The target was a putative Roadblock/LC7 domain-containing protein from Plasmodiidae, with the sequence: MAGSSSEISESLNGWMNNNSSIVSYVLINADGIPLKYNEDVTYEHAVKQASLFSDLLTKTKKCVKELLPQENEFISNLRIRTKKETEYILCNHGDYSLITHQNCKDMQHKKKKIKT

The starting design was an 86-residue minibinder: MKELLEQYKESKGQDLDNLPDKVIFDDRSPSLSKDFKRILRRYKKDIQKTIGPEEKSMDVYIQLLNEETGKIKTVIIYLYDENDEN

Here is the predicted structure of the unmutated complex.
Amino acid sequence: MAGSSSEISESLNGWMNNNSSIVSYVLINADGIPLKYNEDVTYEHAVKQASLFSDLLTKTKKCVKELLPQENEFISNLRIRTKKETEYILCNHGDYSLITHQNCKDMQHKKKKIKT
Amino acid sequence: MKELLEQYKESKGQDLDNLPDKVIFDDRSPSLSKDFKRILRRYKKDIQKTIGPEEKSMDVYIQLLNEETGKIKTVIIYLYDENDEN
């Protein structure tokens, strides 16, 4: 467990340092337990996000199977976009999920210099 | 574990306006089950606690991978704001 989650954490921390649009991340296991998260975030906050998205993923799998019954399909990606262009992206691979929180609206506002 | 980071990078780069194989619903669609609508409404409330109460609508994108064909289907659900009855 240790080596692989550490590699993701280090890569995401570097990504966050170079991309102001990324607000936070949480890496969770199949049980919904947060394994890694950014240092700005308290453990309690990470647990709440992990519980929220783990529960969402589980229940969405059931509901989607009822809505669109198809064998051999699974949720690889779940994205929530708000009106203010805040996004949560959940990526699913094996027994792990990575949850990121991004804010594209603030990126546009803060990064006018890049557009110019 | 590197696969997970690569999935994130691919997802972040997706053009949501140009997703293939889309199926679209909103929270008024009769085909969405009662339980599914209840779950989505709870999520809206929980996310609003995190982002702020001024967030009144959201879109949910669910990508389904078929393990046999490698084909991706995208389910899009538009969640309306407080005026569900309008």

The site had three parts. The binder's first helix lay against the target's sheet near Cys91 and the neighbouring helical residue Trp15. Its second strand paired with the target's backbone between Phe74 and Arg81, and its second helix covered the target helix spanning Leu52 to Leu67. All structures and binding outcomes described here came from computation rather than experiment. Each variant was compared with the baseline, the best design up to that point.

## Positions 4, 16 and 61

The first variant had isoleucine in place of Leu4, phenylalanine in place of Leu16 and isoleucine in place of Tyr61. Leu4 had nestled among target Cys91, Asn92, His93, Tyr96, Ser97 and Leu98, while the other two both touched target Arg79. The predicted grip was neither tighter nor looser, and the baseline stood. Ile4 kept most of its neighbours and Ile61 kept the backbone pairing, which may explain the tolerance.

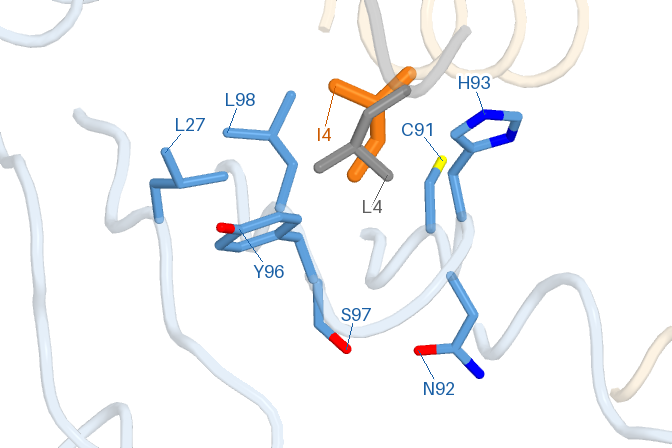
Isoleucine (orange) in place of Leu4 (gray), with target residues including Cys91, His93 and Tyr96 in blue. Throughout, dashed lines are the polar contacts of just the one model drawn; the description keeps to bonds found in a majority of the models.

## Positions 3, 8 and 11

The first helix received serine in place of Glu3, alanine in place of Tyr8 and threonine in place of Ser11. Glu3 had touched target His93, Tyr8 had reached from target Trp15 to Gln102, and Ser11 had hydrogen-bonded to target Asn77 and Arg79. The variant showed improved predicted binding and became the baseline. Ser3 made no lasting contact and Ala8 met only target Trp15, but Thr11 rested against target Asn77, Ile89 and Cys91. Its added methyl group plausibly suited this partly nonpolar patch, although its effect was not isolated.

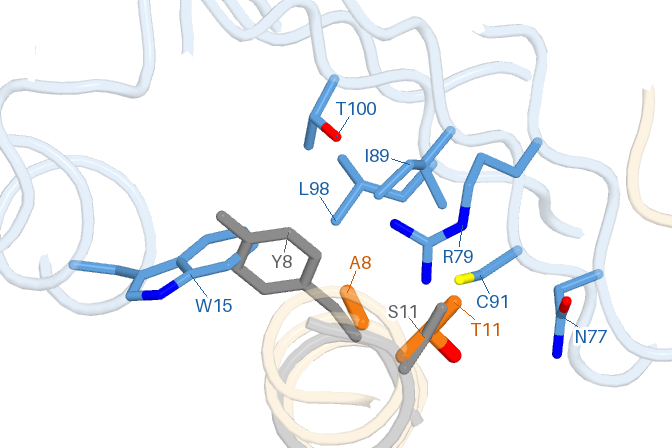
Alanine in place of Tyr8 and threonine in place of Ser11, near target Trp15, Asn77 and Ile89.

## Positions 4, 25 and 55

This variant combined valine in place of Leu4, tyrosine in place of Phe25 and arginine in place of Glu55. The originals had touched, respectively, the target's Cys91 pocket, Leu67, and Thr82 and Lys83. In short, no change in binding was predicted, and none was kept. Val4 lost only target Leu98, Tyr25 stayed on target Leu67, and Arg55 grazed target Lys83, so the essential packing apparently survived.

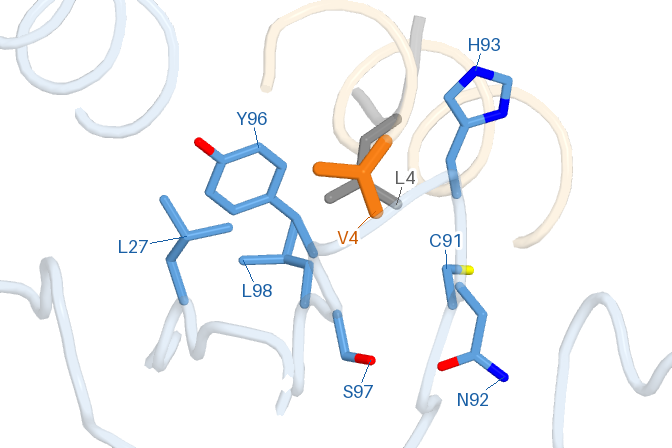
Valine in place of Leu4, near target Cys91, Tyr96 and Leu98.

## Position 8

Tyrosine was restored in place of Ala8, which had touched only target Trp15. The computed verdict was neutral, and alanine remained. The ring regained its wider contacts and its hydrogen bond to target Gln102, while neighbouring binder residues lost contacts with target Trp15 and Cys91, perhaps cancelling the benefit. The earlier gain therefore probably arose at position 3 or 11.

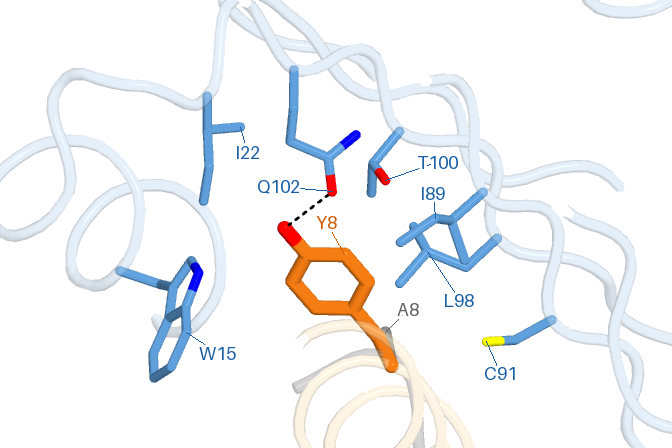
Tyrosine in place of Ala8, near target Trp15, Ile22 and Gln102.

## Positions 12 and 68

Alanine was put in place of Lys12, and arginine in place of Glu68. Lys12 had lain against target Trp15, Ile22 and Gln102 and hydrogen-bonded to Ser21; Glu68, in a loop, had hydrogen-bonded to target Asn72. The binder was expected to be just as able to bind, and the baseline was retained. Ala12 still met target Trp15, and Arg68 target Asn72, suggesting that the lost side-chain bonds mattered little.

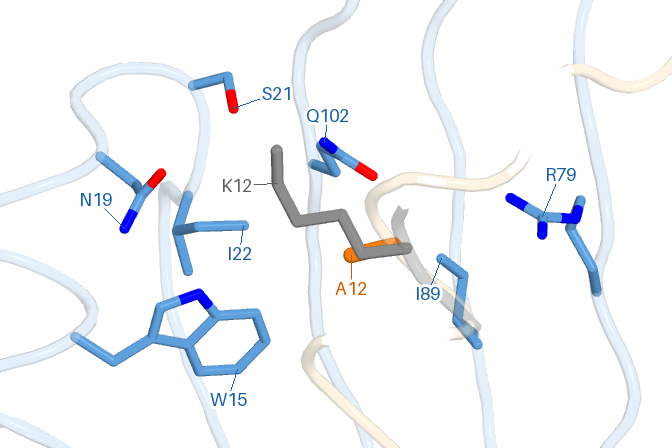
Alanine in place of Lys12, near target Trp15, Ser21 and Gln102.

## Positions 12, 16 and 48

Next came asparagine in place of Lys12, lysine in place of Leu16 and leucine in place of Gln48. Lys12 had adjoined target Trp15, Leu16 had touched target Arg79 and Arg81, and Gln48 had no regular partner. In a word, the prediction was neutral, so nothing was adopted. Asn12 hydrogen-bonded to target Thr100 and Gln102, a gain possibly offset by repulsion between Lys16 and target Arg81. Leu48 scarcely reached the target.

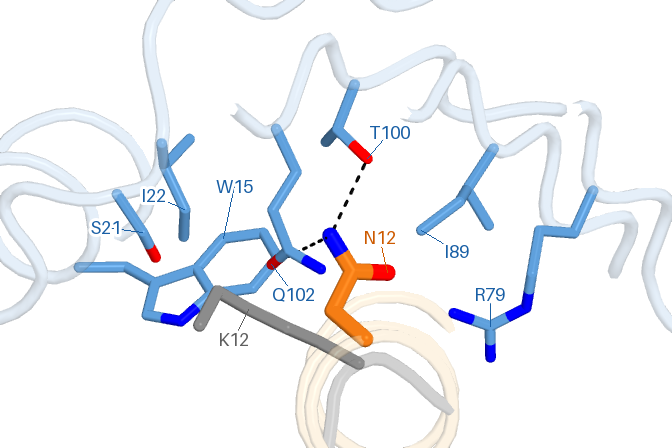
Asparagine in place of Lys12, near target Trp15, Thr100 and Gln102.

## Positions 2, 55 and 63

This variant carried glutamine in place of both Lys2 and Glu55, and leucine in place of Gln63. Lys2 had no consistent contact, Glu55 had touched target Thr82 and Lys83, and Gln63, on the pairing strand, had hydrogen-bonded to target Asn77. The modelled grip was looser, and the variant was set aside. Gln55 gained a hydrogen bond to target Thr82. Leu63 preserved the strand pairing but could not make the side-chain bond, one possible cause of the decline.

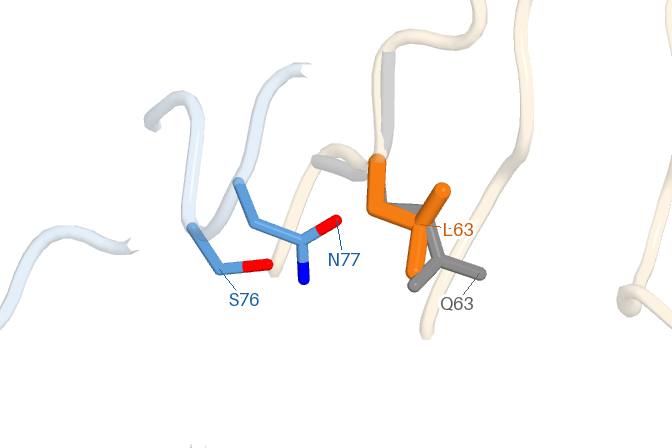
Leucine in place of Gln63, beside target Ser76 and Asn77.

## Position 63

Lysine in place of Gln63, the partner of target Asn77, was tested alone. The variant showed reduced predicted binding, and glutamine stayed. Again the backbone pairing held while the side-chain hydrogen bond disappeared. That two chemically different replacements shared this loss suggested that glutamine's amide suited the amide of target Asn77.

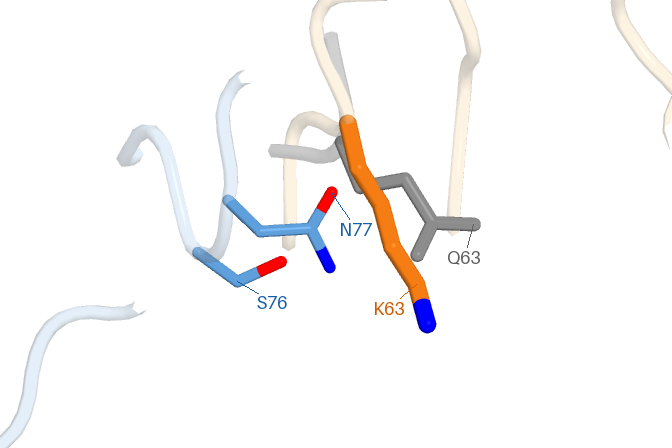
Lysine in place of Gln63, beside target Ser76 and Asn77.

## Position 5

Isoleucine was introduced in place of Leu5, which had rested on target Ser11 and Trp15. Briefly, binding was predicted not to change, and leucine was retained. Ile5 instead touched target Ile8 and Leu12, apparently an even exchange along the same helix.

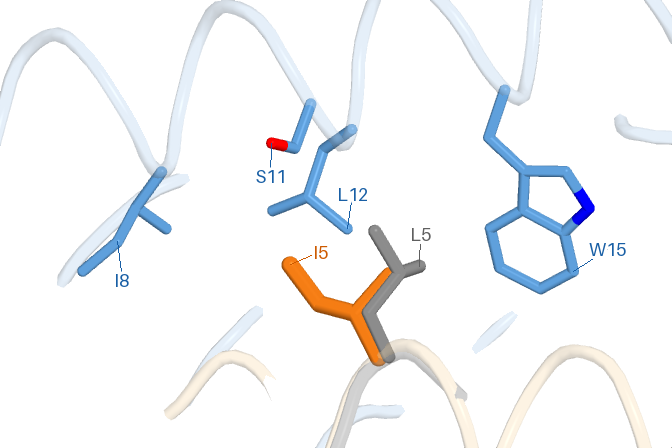
Isoleucine in place of Leu5, near target Ile8, Ser11, Leu12 and Trp15.

## Positions 4 and 57

Lysine in place of Leu4, the occupant of the target's Cys91 pocket, accompanied glutamate in place of Ser57, a loop residue that had brushed target Thr82. The computed verdict was destabilizing, and both were dropped. Lys4 retained only target His93, and binder Thr11 lost packing too, although Glu57 gained a salt bridge and a backbone hydrogen bond with target Lys83. Since isoleucine and valine had been tolerated at position 4, the likeliest cause was a charge where the pocket suited a nonpolar side chain.

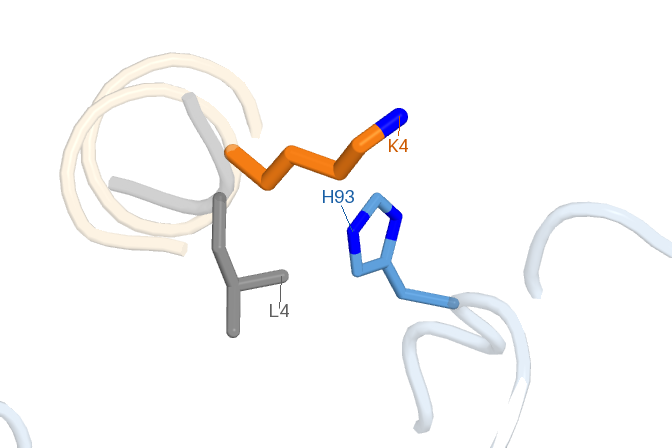
Lysine in place of Leu4 near target His93, with the previous binder superimposed on the new pose.

## Positions 12, 51 and 68

The substitutions were tyrosine in place of Lys12, valine in place of Ile51 and lysine in place of Glu68. The originals had contacted, respectively, the target's Trp15 region, Leu52 and Tyr88, and Asn72. The binder was expected to remain equally able to bind, and the baseline stood. Tyr12 additionally reached target Asn19 and Met107, Val51 shifted to target Thr86, and Lys68 lacked the hydrogen bond to target Asn72. Gains and losses may have balanced.

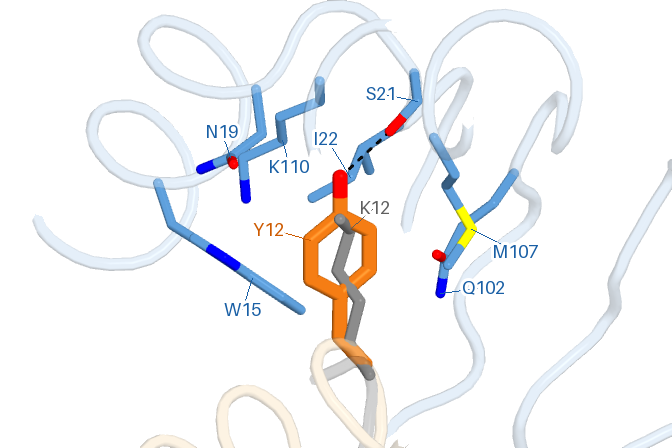
Tyrosine in place of Lys12, near target Trp15, Asn19 and Met107.

## Positions 42 and 66

Aspartate was put in place of Arg42, which had sat near the similarly charged target Lys59, and leucine in place of Asn66, which had touched target Glu73. Put simply, predicted binding was far worse, and neither was kept. Both new residues lacked lasting target contacts, and hydrogen bonds from binder Gln14 and Tyr43 to target Arg79 and Asp55 vanished. These changes did not readily explain so large a decline or identify the substitution responsible.

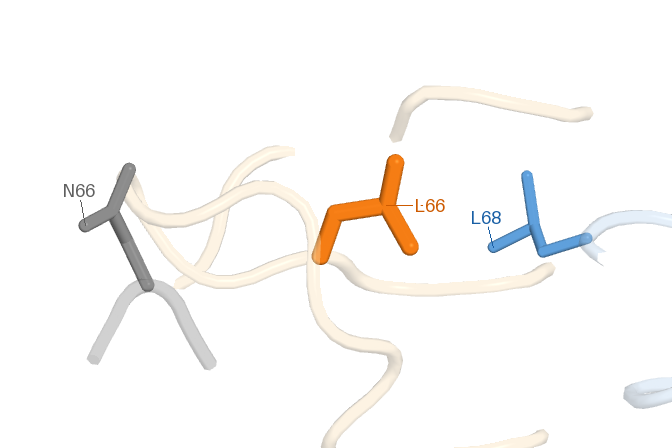
Leucine in place of Asn66 with target Leu68, the previous binder superimposed on the new pose.

## Positions 11 and 43

Valine in place of Thr11 and phenylalanine in place of Tyr43 each removed a hydroxyl group. Thr11 had touched target Asn77, Ile89 and Cys91; Tyr43, on the second helix, had hydrogen-bonded to target Asp55 and touched Leu56 and Lys59. The predicted grip was tighter, and this variant became the baseline. Val11 kept the same partners, whereas Phe43 settled among target Leu52, Phe53, Leu56 and Ile80. Better nonpolar burial at either position could have accounted for the gain.

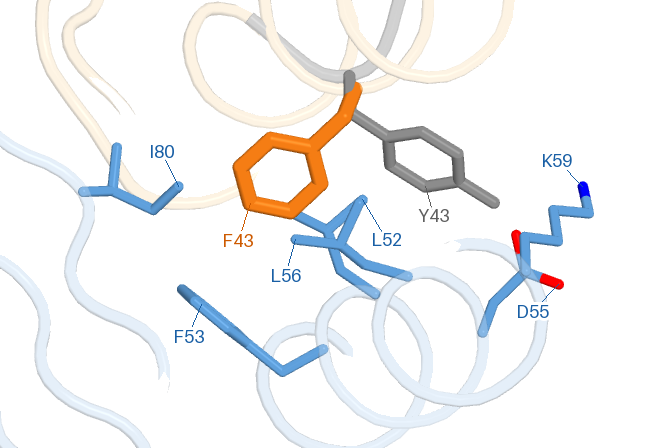
Phenylalanine in place of Tyr43, near target Leu52, Phe53, Asp55 and Leu56.

## Position 40

Isoleucine was tested in place of Leu40, a second-helix residue in marginal contact with target Leu56. The variant showed improved predicted binding and was carried forward. Ile40 lay on target Leu67, as did binder Phe36, which left target Thr60 and Cys63. Binder Phe25 and Ile39 gained target Leu68 and Glu66, respectively. The β-branched side chain seemed to favour a different seating of the whole helix.

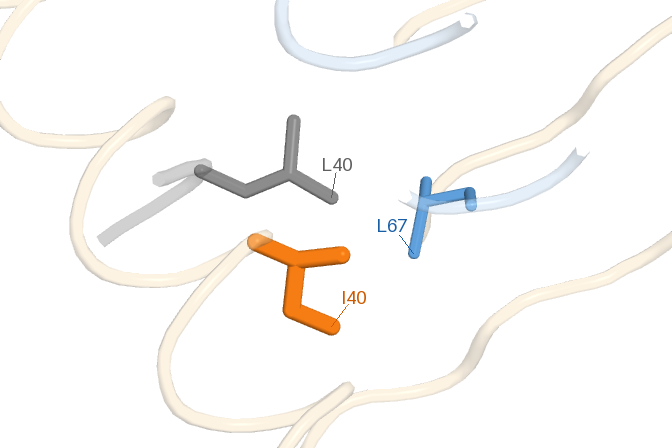
Isoleucine in place of Leu40 near target Leu67, with the previous binder superimposed on the new pose.

## Position 12

Arginine was introduced in place of Lys12, then touching target Trp15, Ile22 and Gln102. In brief, no change in binding was expected, and lysine remained. Arg12 added hydrogen bonds to target Asn19, Ser21 and Gln102, but these may merely have replaced bonds to water, consistent with the neutral outcome of every variant at this position.

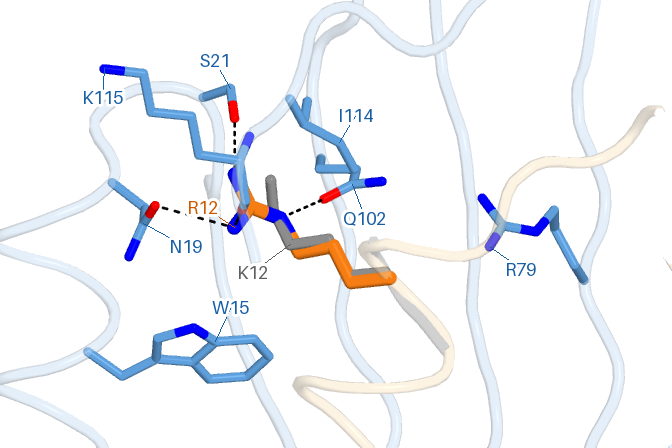
Arginine in place of Lys12, near target Asn19, Ser21 and Gln102.

## Position 64

The pairing strand received tryptophan in place of Leu64, which had lain against target Val64 and Ile75. The computed verdict was neutral, and leucine was kept. The larger ring also reached target Leu68 and Glu71, but binder Leu65 lost its backbone hydrogen bond to target Phe74, perhaps offsetting the added packing.

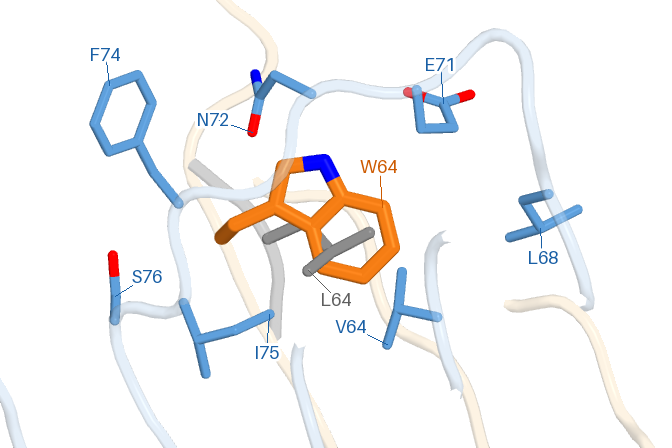
Tryptophan in place of Leu64, near target Val64, Leu68, Phe74 and Ile75.

## The best design and the target's preferences

The best design carried Ser3, Ala8, Val11, Ile40 and Phe43, and was predicted to bind far better than the start. Its sequence was: MKSLLEQAKEVKGQDLDNLPDKVIFDDRSPSLSKDFKRIIRRFKKDIQKTIGPEEKSMDVYIQLLNEETGKIKTVIIYLYDENDEN

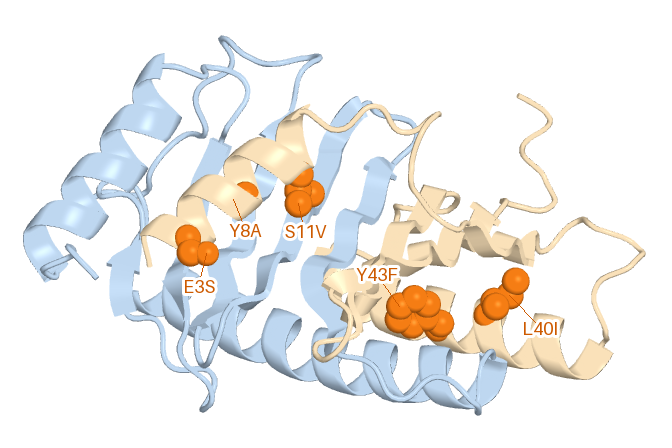
The final complex, with the target pale blue, the binder pale orange and side chains differing from the start as orange spheres.

The predictions favoured a paired strand flanked by nonpolar helix faces. On the binder's first helix, this meant an aliphatic residue at position 4 for the target's Cys91 pocket and, probably, a small β-branched residue at 11. On the second helix, it meant isoleucine at 40, clustered with Phe25, Phe36 and Ile39 around target Leu67. Phenylalanine at 43, which finally lay against target Lys59, Thr60 and Cys63, was favoured together with Val11. The strand paired through the backbone of positions 59, 61, 63 and 65, with glutamine preferred at 63 opposite target Asn77.

Extra bulk or hydrogen bonds at binder positions 8, 12 and 64 brought no predicted benefit. The predictions argued against lysine at 63 and, less certainly because other substitutions accompanied them, leucine at 63 and lysine at 4. They most strongly disfavoured aspartate at 42 combined with leucine at 66.